Researcher: The target is a plasmid stabilization protein from Bacteria candidate phyla: MKVFFKKSFLKDFRSLPEEIKKETKDICTVTFPQIKNLTEFKPHPLKKLKGFRNYYRIKIKNFRIGFKKINGEVVFMRVLHRKDIYKNFP

The starting nanobody, numbered sequentially along its chain, is: EVQLVESGGGVVQPGRSLRLSCAASGFPIRNYFMHWVRQAPGKGLEWIGWIDTEGDTNYNPSLKSLVTISRDDSTNTLYLQMNSLRAEDTAIYYCARDNPDSDYVTPAYWGKGTLVTVSS

Modeller: Every structure and binding outcome here comes from computation, not experiment.

Researcher: What happens with D52E in the binder's CDR2, plus P100R and V105A in CDR3?

Modeller: The variant is a poorer predicted binder than the start, which remains the running best. Originally, D52 forms a salt bridge with target R14, P100 grazes target K7, and V105 shares a backbone hydrogen bond with target F5. The variant cannot be placed reliably, so its contacts offer no explanation.

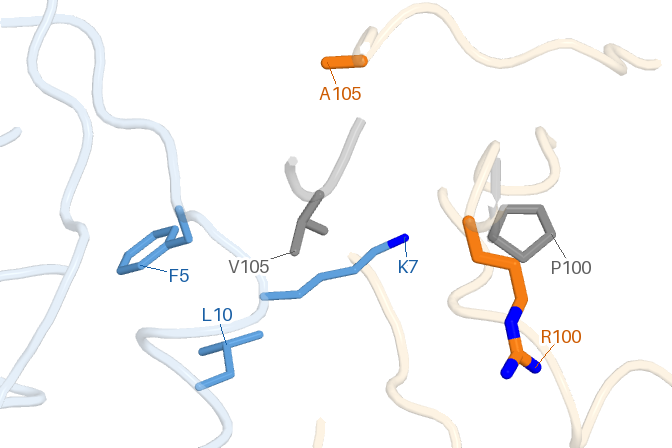
V105A and P100R overlaid on the earlier pose near target F5, K7 and L10, with old side chains gray, new ones orange and target residues blue. Dashes in these pictures mark polar contacts in a single prediction; the text counts only contacts that most of the models share.

Researcher: What about N58W in CDR2?

Modeller: That gives a far better predicted binder and becomes the running best. Asparagine only brushes target F5 and T29, whereas tryptophan lies against target F5, L10, F13, K25 and T29. Its broad ring probably covers a largely hydrophobic patch where strand and helices meet. Binder T57 also gains a backbone hydrogen bond to target K25, while binder P61 and V105 settle against target T29 and F5, respectively.

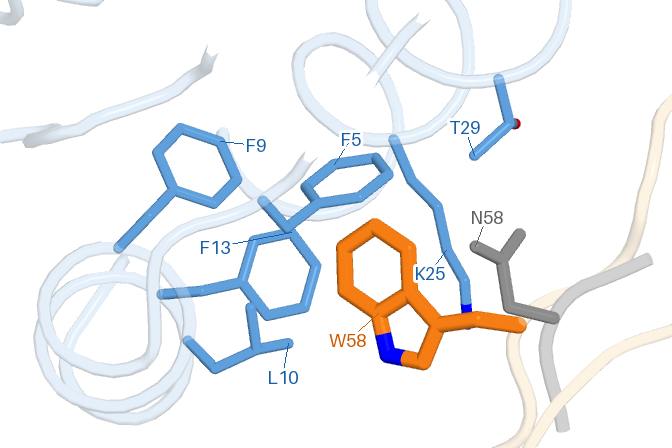
N58W among target F5, F9, L10, F13, K25 and T29.

Researcher: And D52E with the CDR3 swaps P100W and S102Y?

Modeller: It is a poorer predicted binder, so the swaps are dropped. E52 reaches target L10 and forms a salt bridge with target R14, which D52 now only skims. At target K7, W100 stays as marginal as proline, and Y102 keeps serine's backbone hydrogen bond. These contacts do not explain the decline.

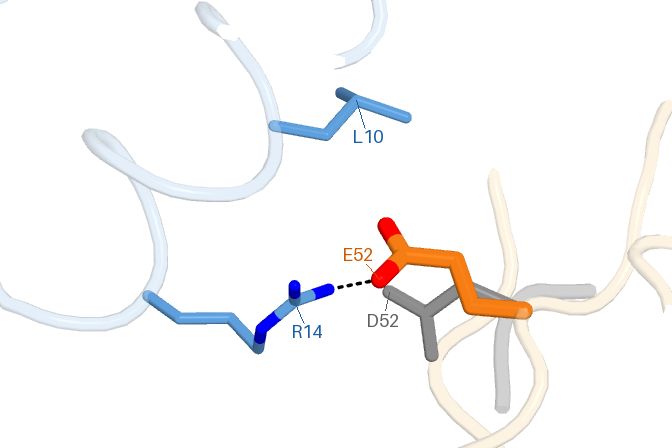
D52E beside target L10 and R14.

Researcher: How does D98N in CDR3 fare alone?

Modeller: This swap makes a poorer predicted binder. Aspartate forms a salt bridge with target K7, while asparagine hardly reaches it. The two are similar in size, so the negative charge probably matters. New contacts from binder P100 and V105 to that lysine do not compensate.

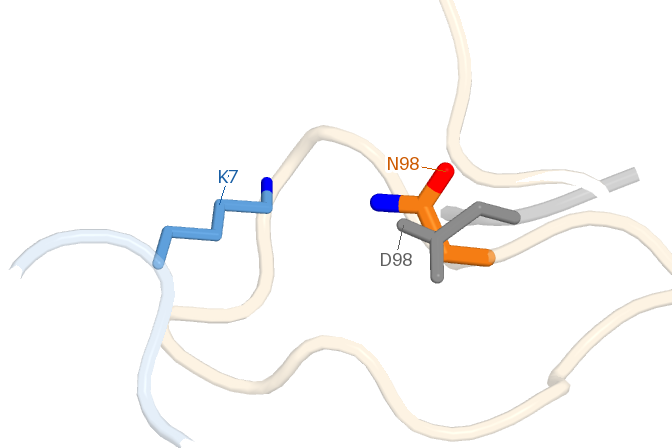
D98N beside target K7.

Researcher: Suppose F33G in CDR1 comes with D52S and D56S in CDR2.

Modeller: The result is a far poorer predicted binder. Glycine gives up the ring's contact with target L10, S52 loses a faint contact with target R14, and S56 cannot keep aspartate's salt bridge to target K25. Binder W50 also leaves target F5, although binder E54 gains a salt bridge to target R14. Lost hydrophobic packing may contribute, but no swap is isolated.

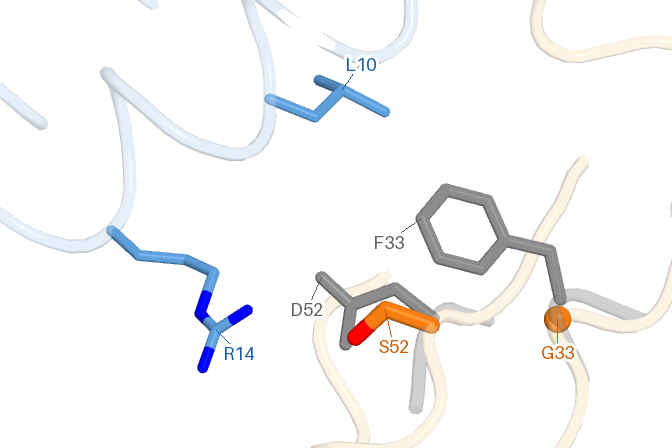
F33G and D52S near target L10 and R14.

Researcher: What do Y32N in CDR1 and D103S in CDR3 do?

Modeller: Together they yield a better predicted binder, and both join N58W in the running best. Position 32 has no stable target contact either way. S103 keeps the backbone pairing with target K7 and adds a hydrogen bond to target K6, while binder V105 gains contact with target K7. A small hydroxyl may suit this spot, though Y32N could also contribute.

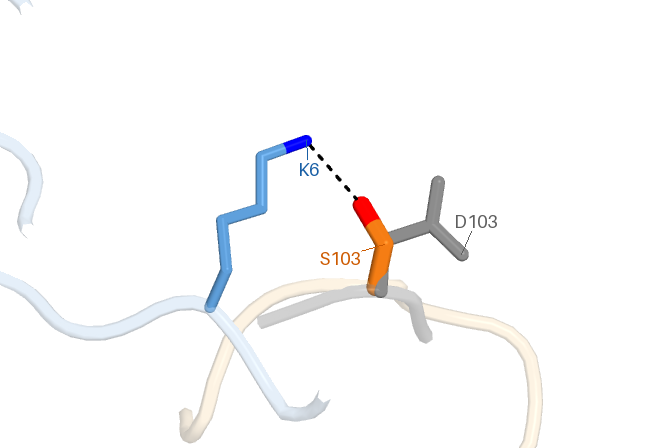
D103S beside target K6.

Researcher: How about W50F in CDR2 with N99Y in CDR3?

Modeller: That variant is a much poorer predicted binder. W50 rests on target F5 and L10, but phenylalanine retains only L10, and binder V105 loses its own contact with that leucine. Y99 preserves the backbone hydrogen bond to target K7. The smaller ring at 50 may cover the patch less well, but a cost from N99Y remains possible.

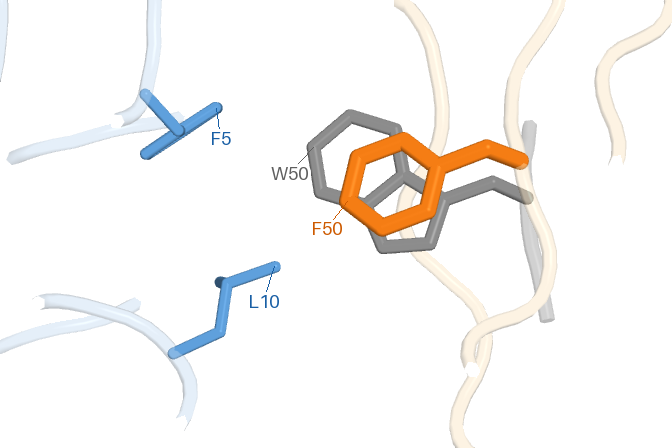
W50F near target F5 and L10.

Researcher: And S102Q with V105D, both in CDR3?

Modeller: They produce a far poorer predicted binder. In the running best, S102 makes a backbone hydrogen bond to target K7, and V105 pairs with the backbone of target F5 while nestling against target F5, K7 and L10. The variant has no dependable pose. Burying a charge in valine's place is a plausible cause, but unproven.

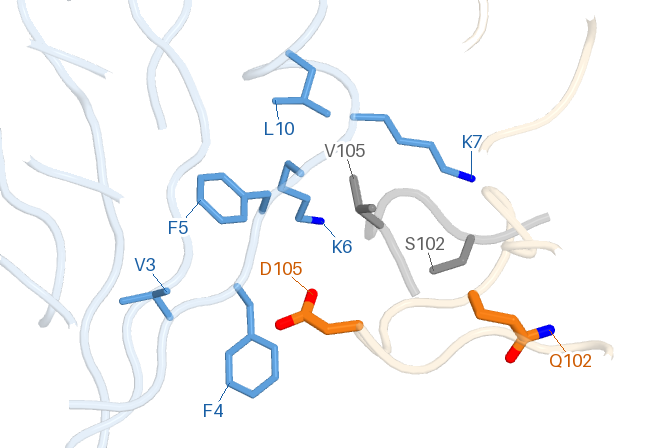
V105D and S102Q overlaid on the earlier pose, with target V3, F4, F5, K6, K7 and L10.

Researcher: What does Y104S in CDR3 do by itself?

Modeller: It leaves a far poorer predicted binder. Tyrosine lies against target K6 and V75, and with serine no trustworthy binding arrangement emerges. The large ring probably supplies packing that a short polar side chain cannot.

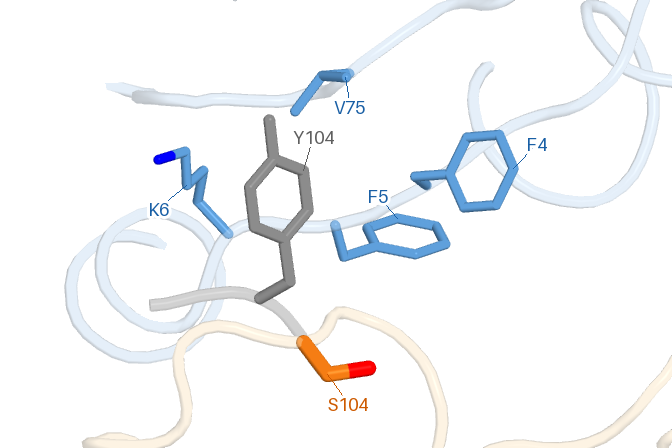
Y104S overlaid on the earlier pose, with target F4, F5, K6 and V75.

Researcher: What about F33Y, W50M and Y104H, one in each CDR?

Modeller: This combination is a poorer predicted binder. Y33 keeps target L10 and adds target K7, and binder T53 gains a hydrogen bond to target R14. However, M50 loses target F5, H104 loses target V75, and binder S103 loses its hydrogen bond to target K6. Reduced coverage of those strand residues may outweigh the gains.

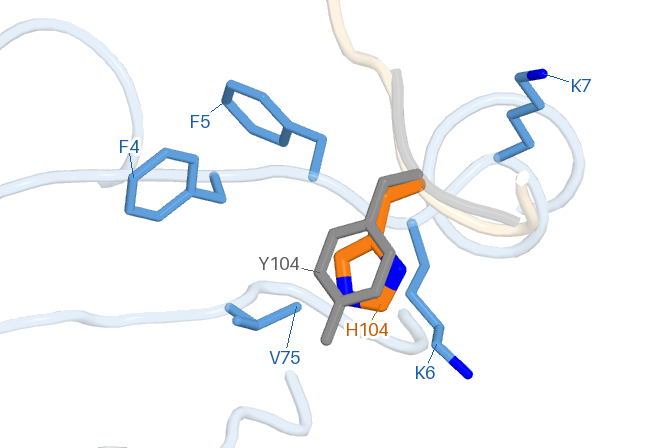
Y104H with target F4, F5, K6, K7 and V75.

Researcher: And if Y104H comes with E54D in CDR2?

Modeller: Again the variant is a poorer predicted binder. D54 stays against target R14 and adds a salt bridge, and binder D56 gains one with target K25. Yet H104 again misses target V75, binder S103 loses its bond to target K6, and binder V105 leaves target K7. Histidine looks an incomplete substitute for tyrosine, though neither variant isolates it.

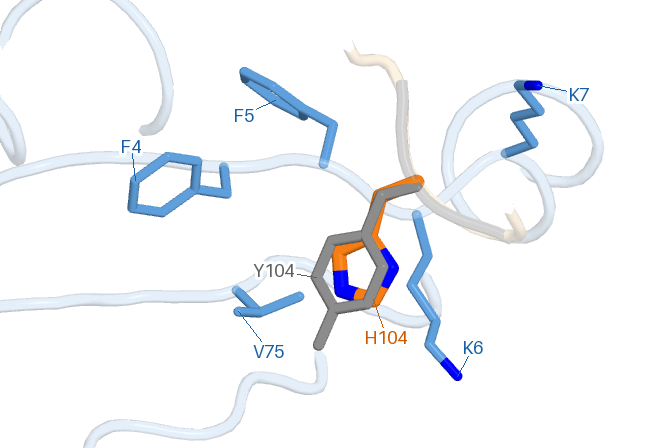
Y104H near target F4, F5, K6, K7 and V75.

Researcher: How do F33L, E54Y and N99D fare, across the three CDRs?

Modeller: They make a better predicted binder, and all three enter the running best. L33 touches target L10 more lightly than phenylalanine, Y54 leans on target R14 as glutamate does, and D99 keeps the backbone hydrogen bond to target K7. Binder D56 gains a salt bridge with target K25. Tyrosine may suit arginine's flat face, and aspartate the nearby lysine's charge, but the credit cannot be divided.

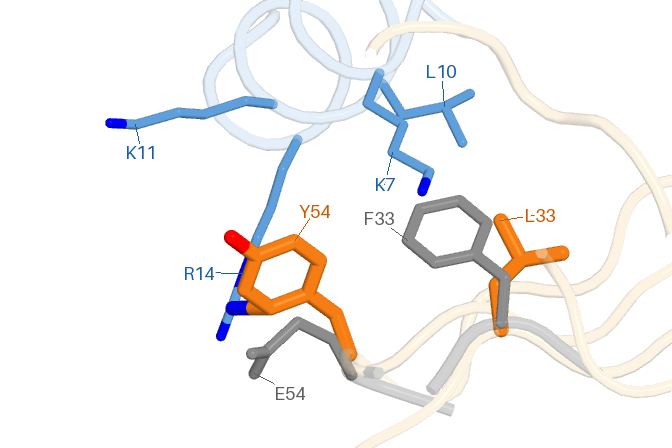
E54Y and F33L with target K7, L10, K11 and R14.

Researcher: What about R30S in CDR1?

Modeller: It is a comparable predicted binder, so the running best stands. Neither side chain holds a contact with the target, which probably explains why removing the charge matters little.

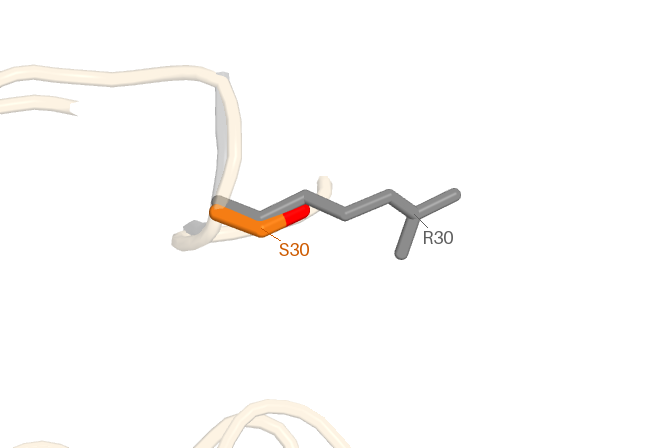
R30S, with no target residue close enough to draw.

Researcher: And D101S in CDR3?

Modeller: Predicted binding is about the same, and the swap is not kept. Neither residue engages the target steadily. The salt bridge from binder D56 to target K25 disappears, suggesting that it contributes little.

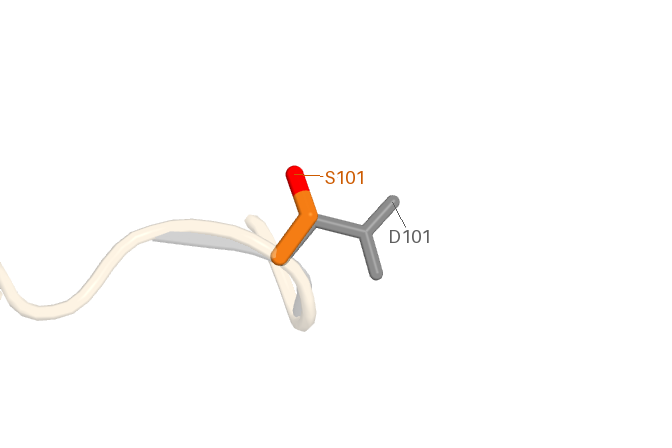
D101S, with no target residue within drawing range.

Researcher: What does P28L in CDR1 do?

Modeller: The variant is neither a better nor a poorer predicted binder, so proline stays. Both residues lack a lasting target contact, so leucine's extra hydrophobic surface apparently goes unused.

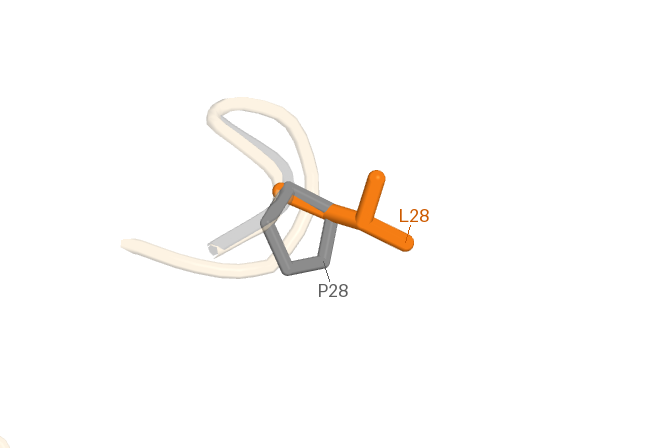
P28L, with no target residue near enough to show.

Researcher: How about L33I, W58Y and Y104I, one per CDR?

Modeller: That is a far poorer predicted binder. Y58 keeps target L10 and K25 but loses target F5, F13 and T29. I104 only skims target F4 through K7, without tyrosine's packing on target K6 and V75, and I33 remains peripheral. Binder D56 and S103 also lose their links to target K25 and K6. Shrinking two aromatic contacts at once probably accounts for much of the drop.

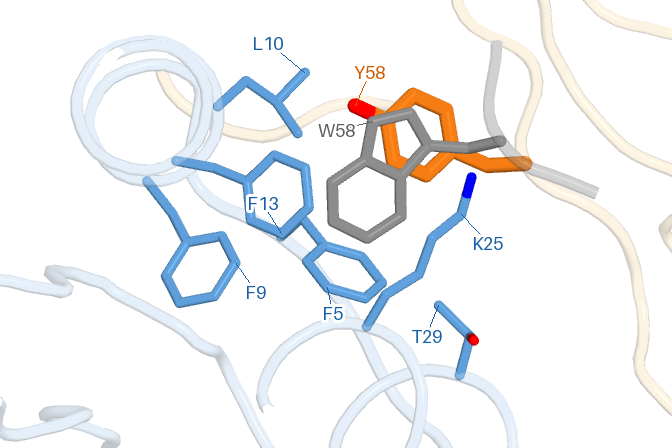
W58Y among target F5, F9, L10, F13, K25 and T29.

Researcher: What if P28L and D101S are combined?

Modeller: The pair gives a roughly equivalent predicted binder and is not carried forward. As with the separate swaps, neither position makes a steady target contact before or after.

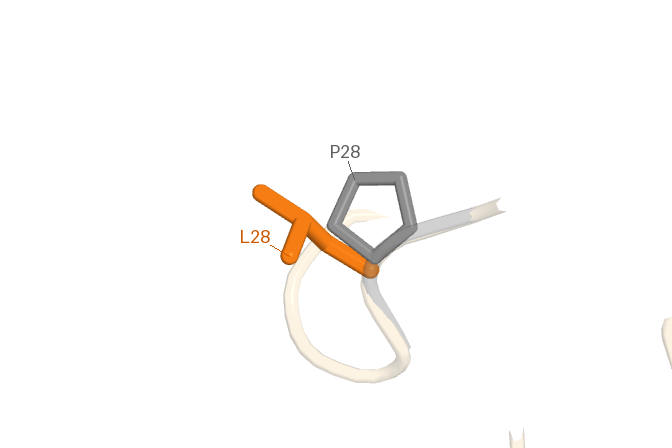
P28L, with no target residue close enough to appear.

Researcher: And W58G in CDR2?

Modeller: Glycine there makes a far poorer predicted binder. The packing against target F5, L10, F13, K25 and T29 vanishes, along with binder D56's salt bridge to target K25. Together with N58W, this points to the tryptophan ring as a main anchor.

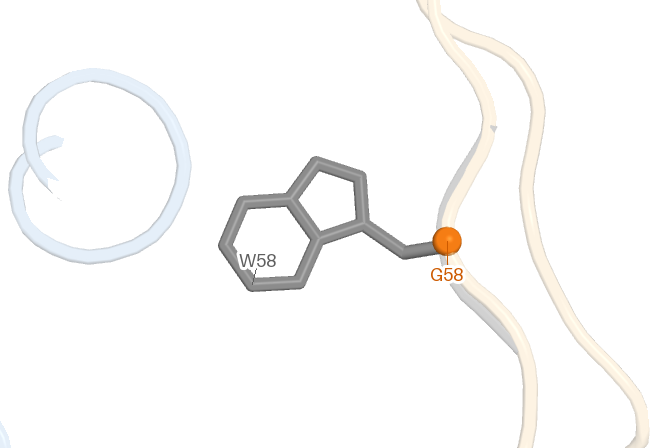
W58G, with the old binder laid onto the new pose and no target residue close enough to draw.

Researcher: Which design is best overall?

Modeller: The one carrying Y32N, F33L, E54Y, N58W, N99D and D103S is a far better predicted binder than the start, with a confidently modelled interface: EVQLVESGGGVVQPGRSLRLSCAASGFPIRNNLMHWVRQAPGKGLEWIGWIDTYGDTWYNPSLKSLVTISRDDSTNTLYLQMNSLRAEDTAIYYCARDDPDSSYVTPAYWGKGTLVTVSS

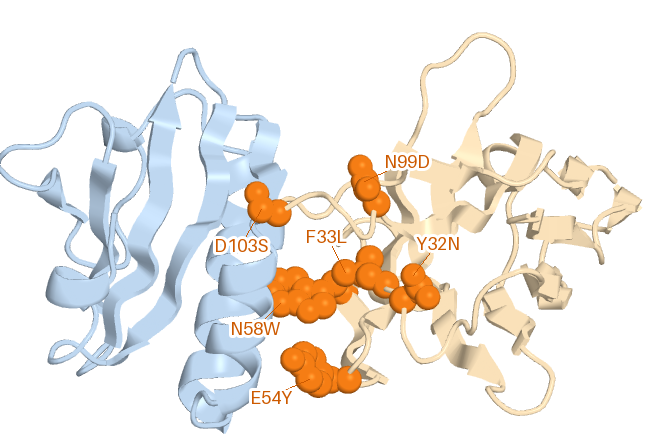
The whole final complex, with the target pale blue, the binder pale orange and side chains that differ from the start as orange spheres.

Researcher: What does this target want from a binder?

Modeller: The predictions favor large aromatics over the patch around target F5, L10 and F13: tryptophan at binder position 58 above all, and probably at 50. In CDR3, they favor Y104 against target K6 and V75, a negative charge at 98 for target K7, and probably a hydrophobic residue at 105. Backbone hydrogen bonds link binder 99, 102 and 103 to target K7, and binder 105 to target F5. Binder S103, Y54 and D99 are favored only as parts of combinations, while the swaps at 28, 30 and 101 make little difference.

They disfavor shrinking binder W58 or Y104, neutralizing D98 and, less certainly, shrinking W50 or putting a charge at 105. Extra salt bridges to target R14 or K25 do not appear to make up for lost aromatic packing.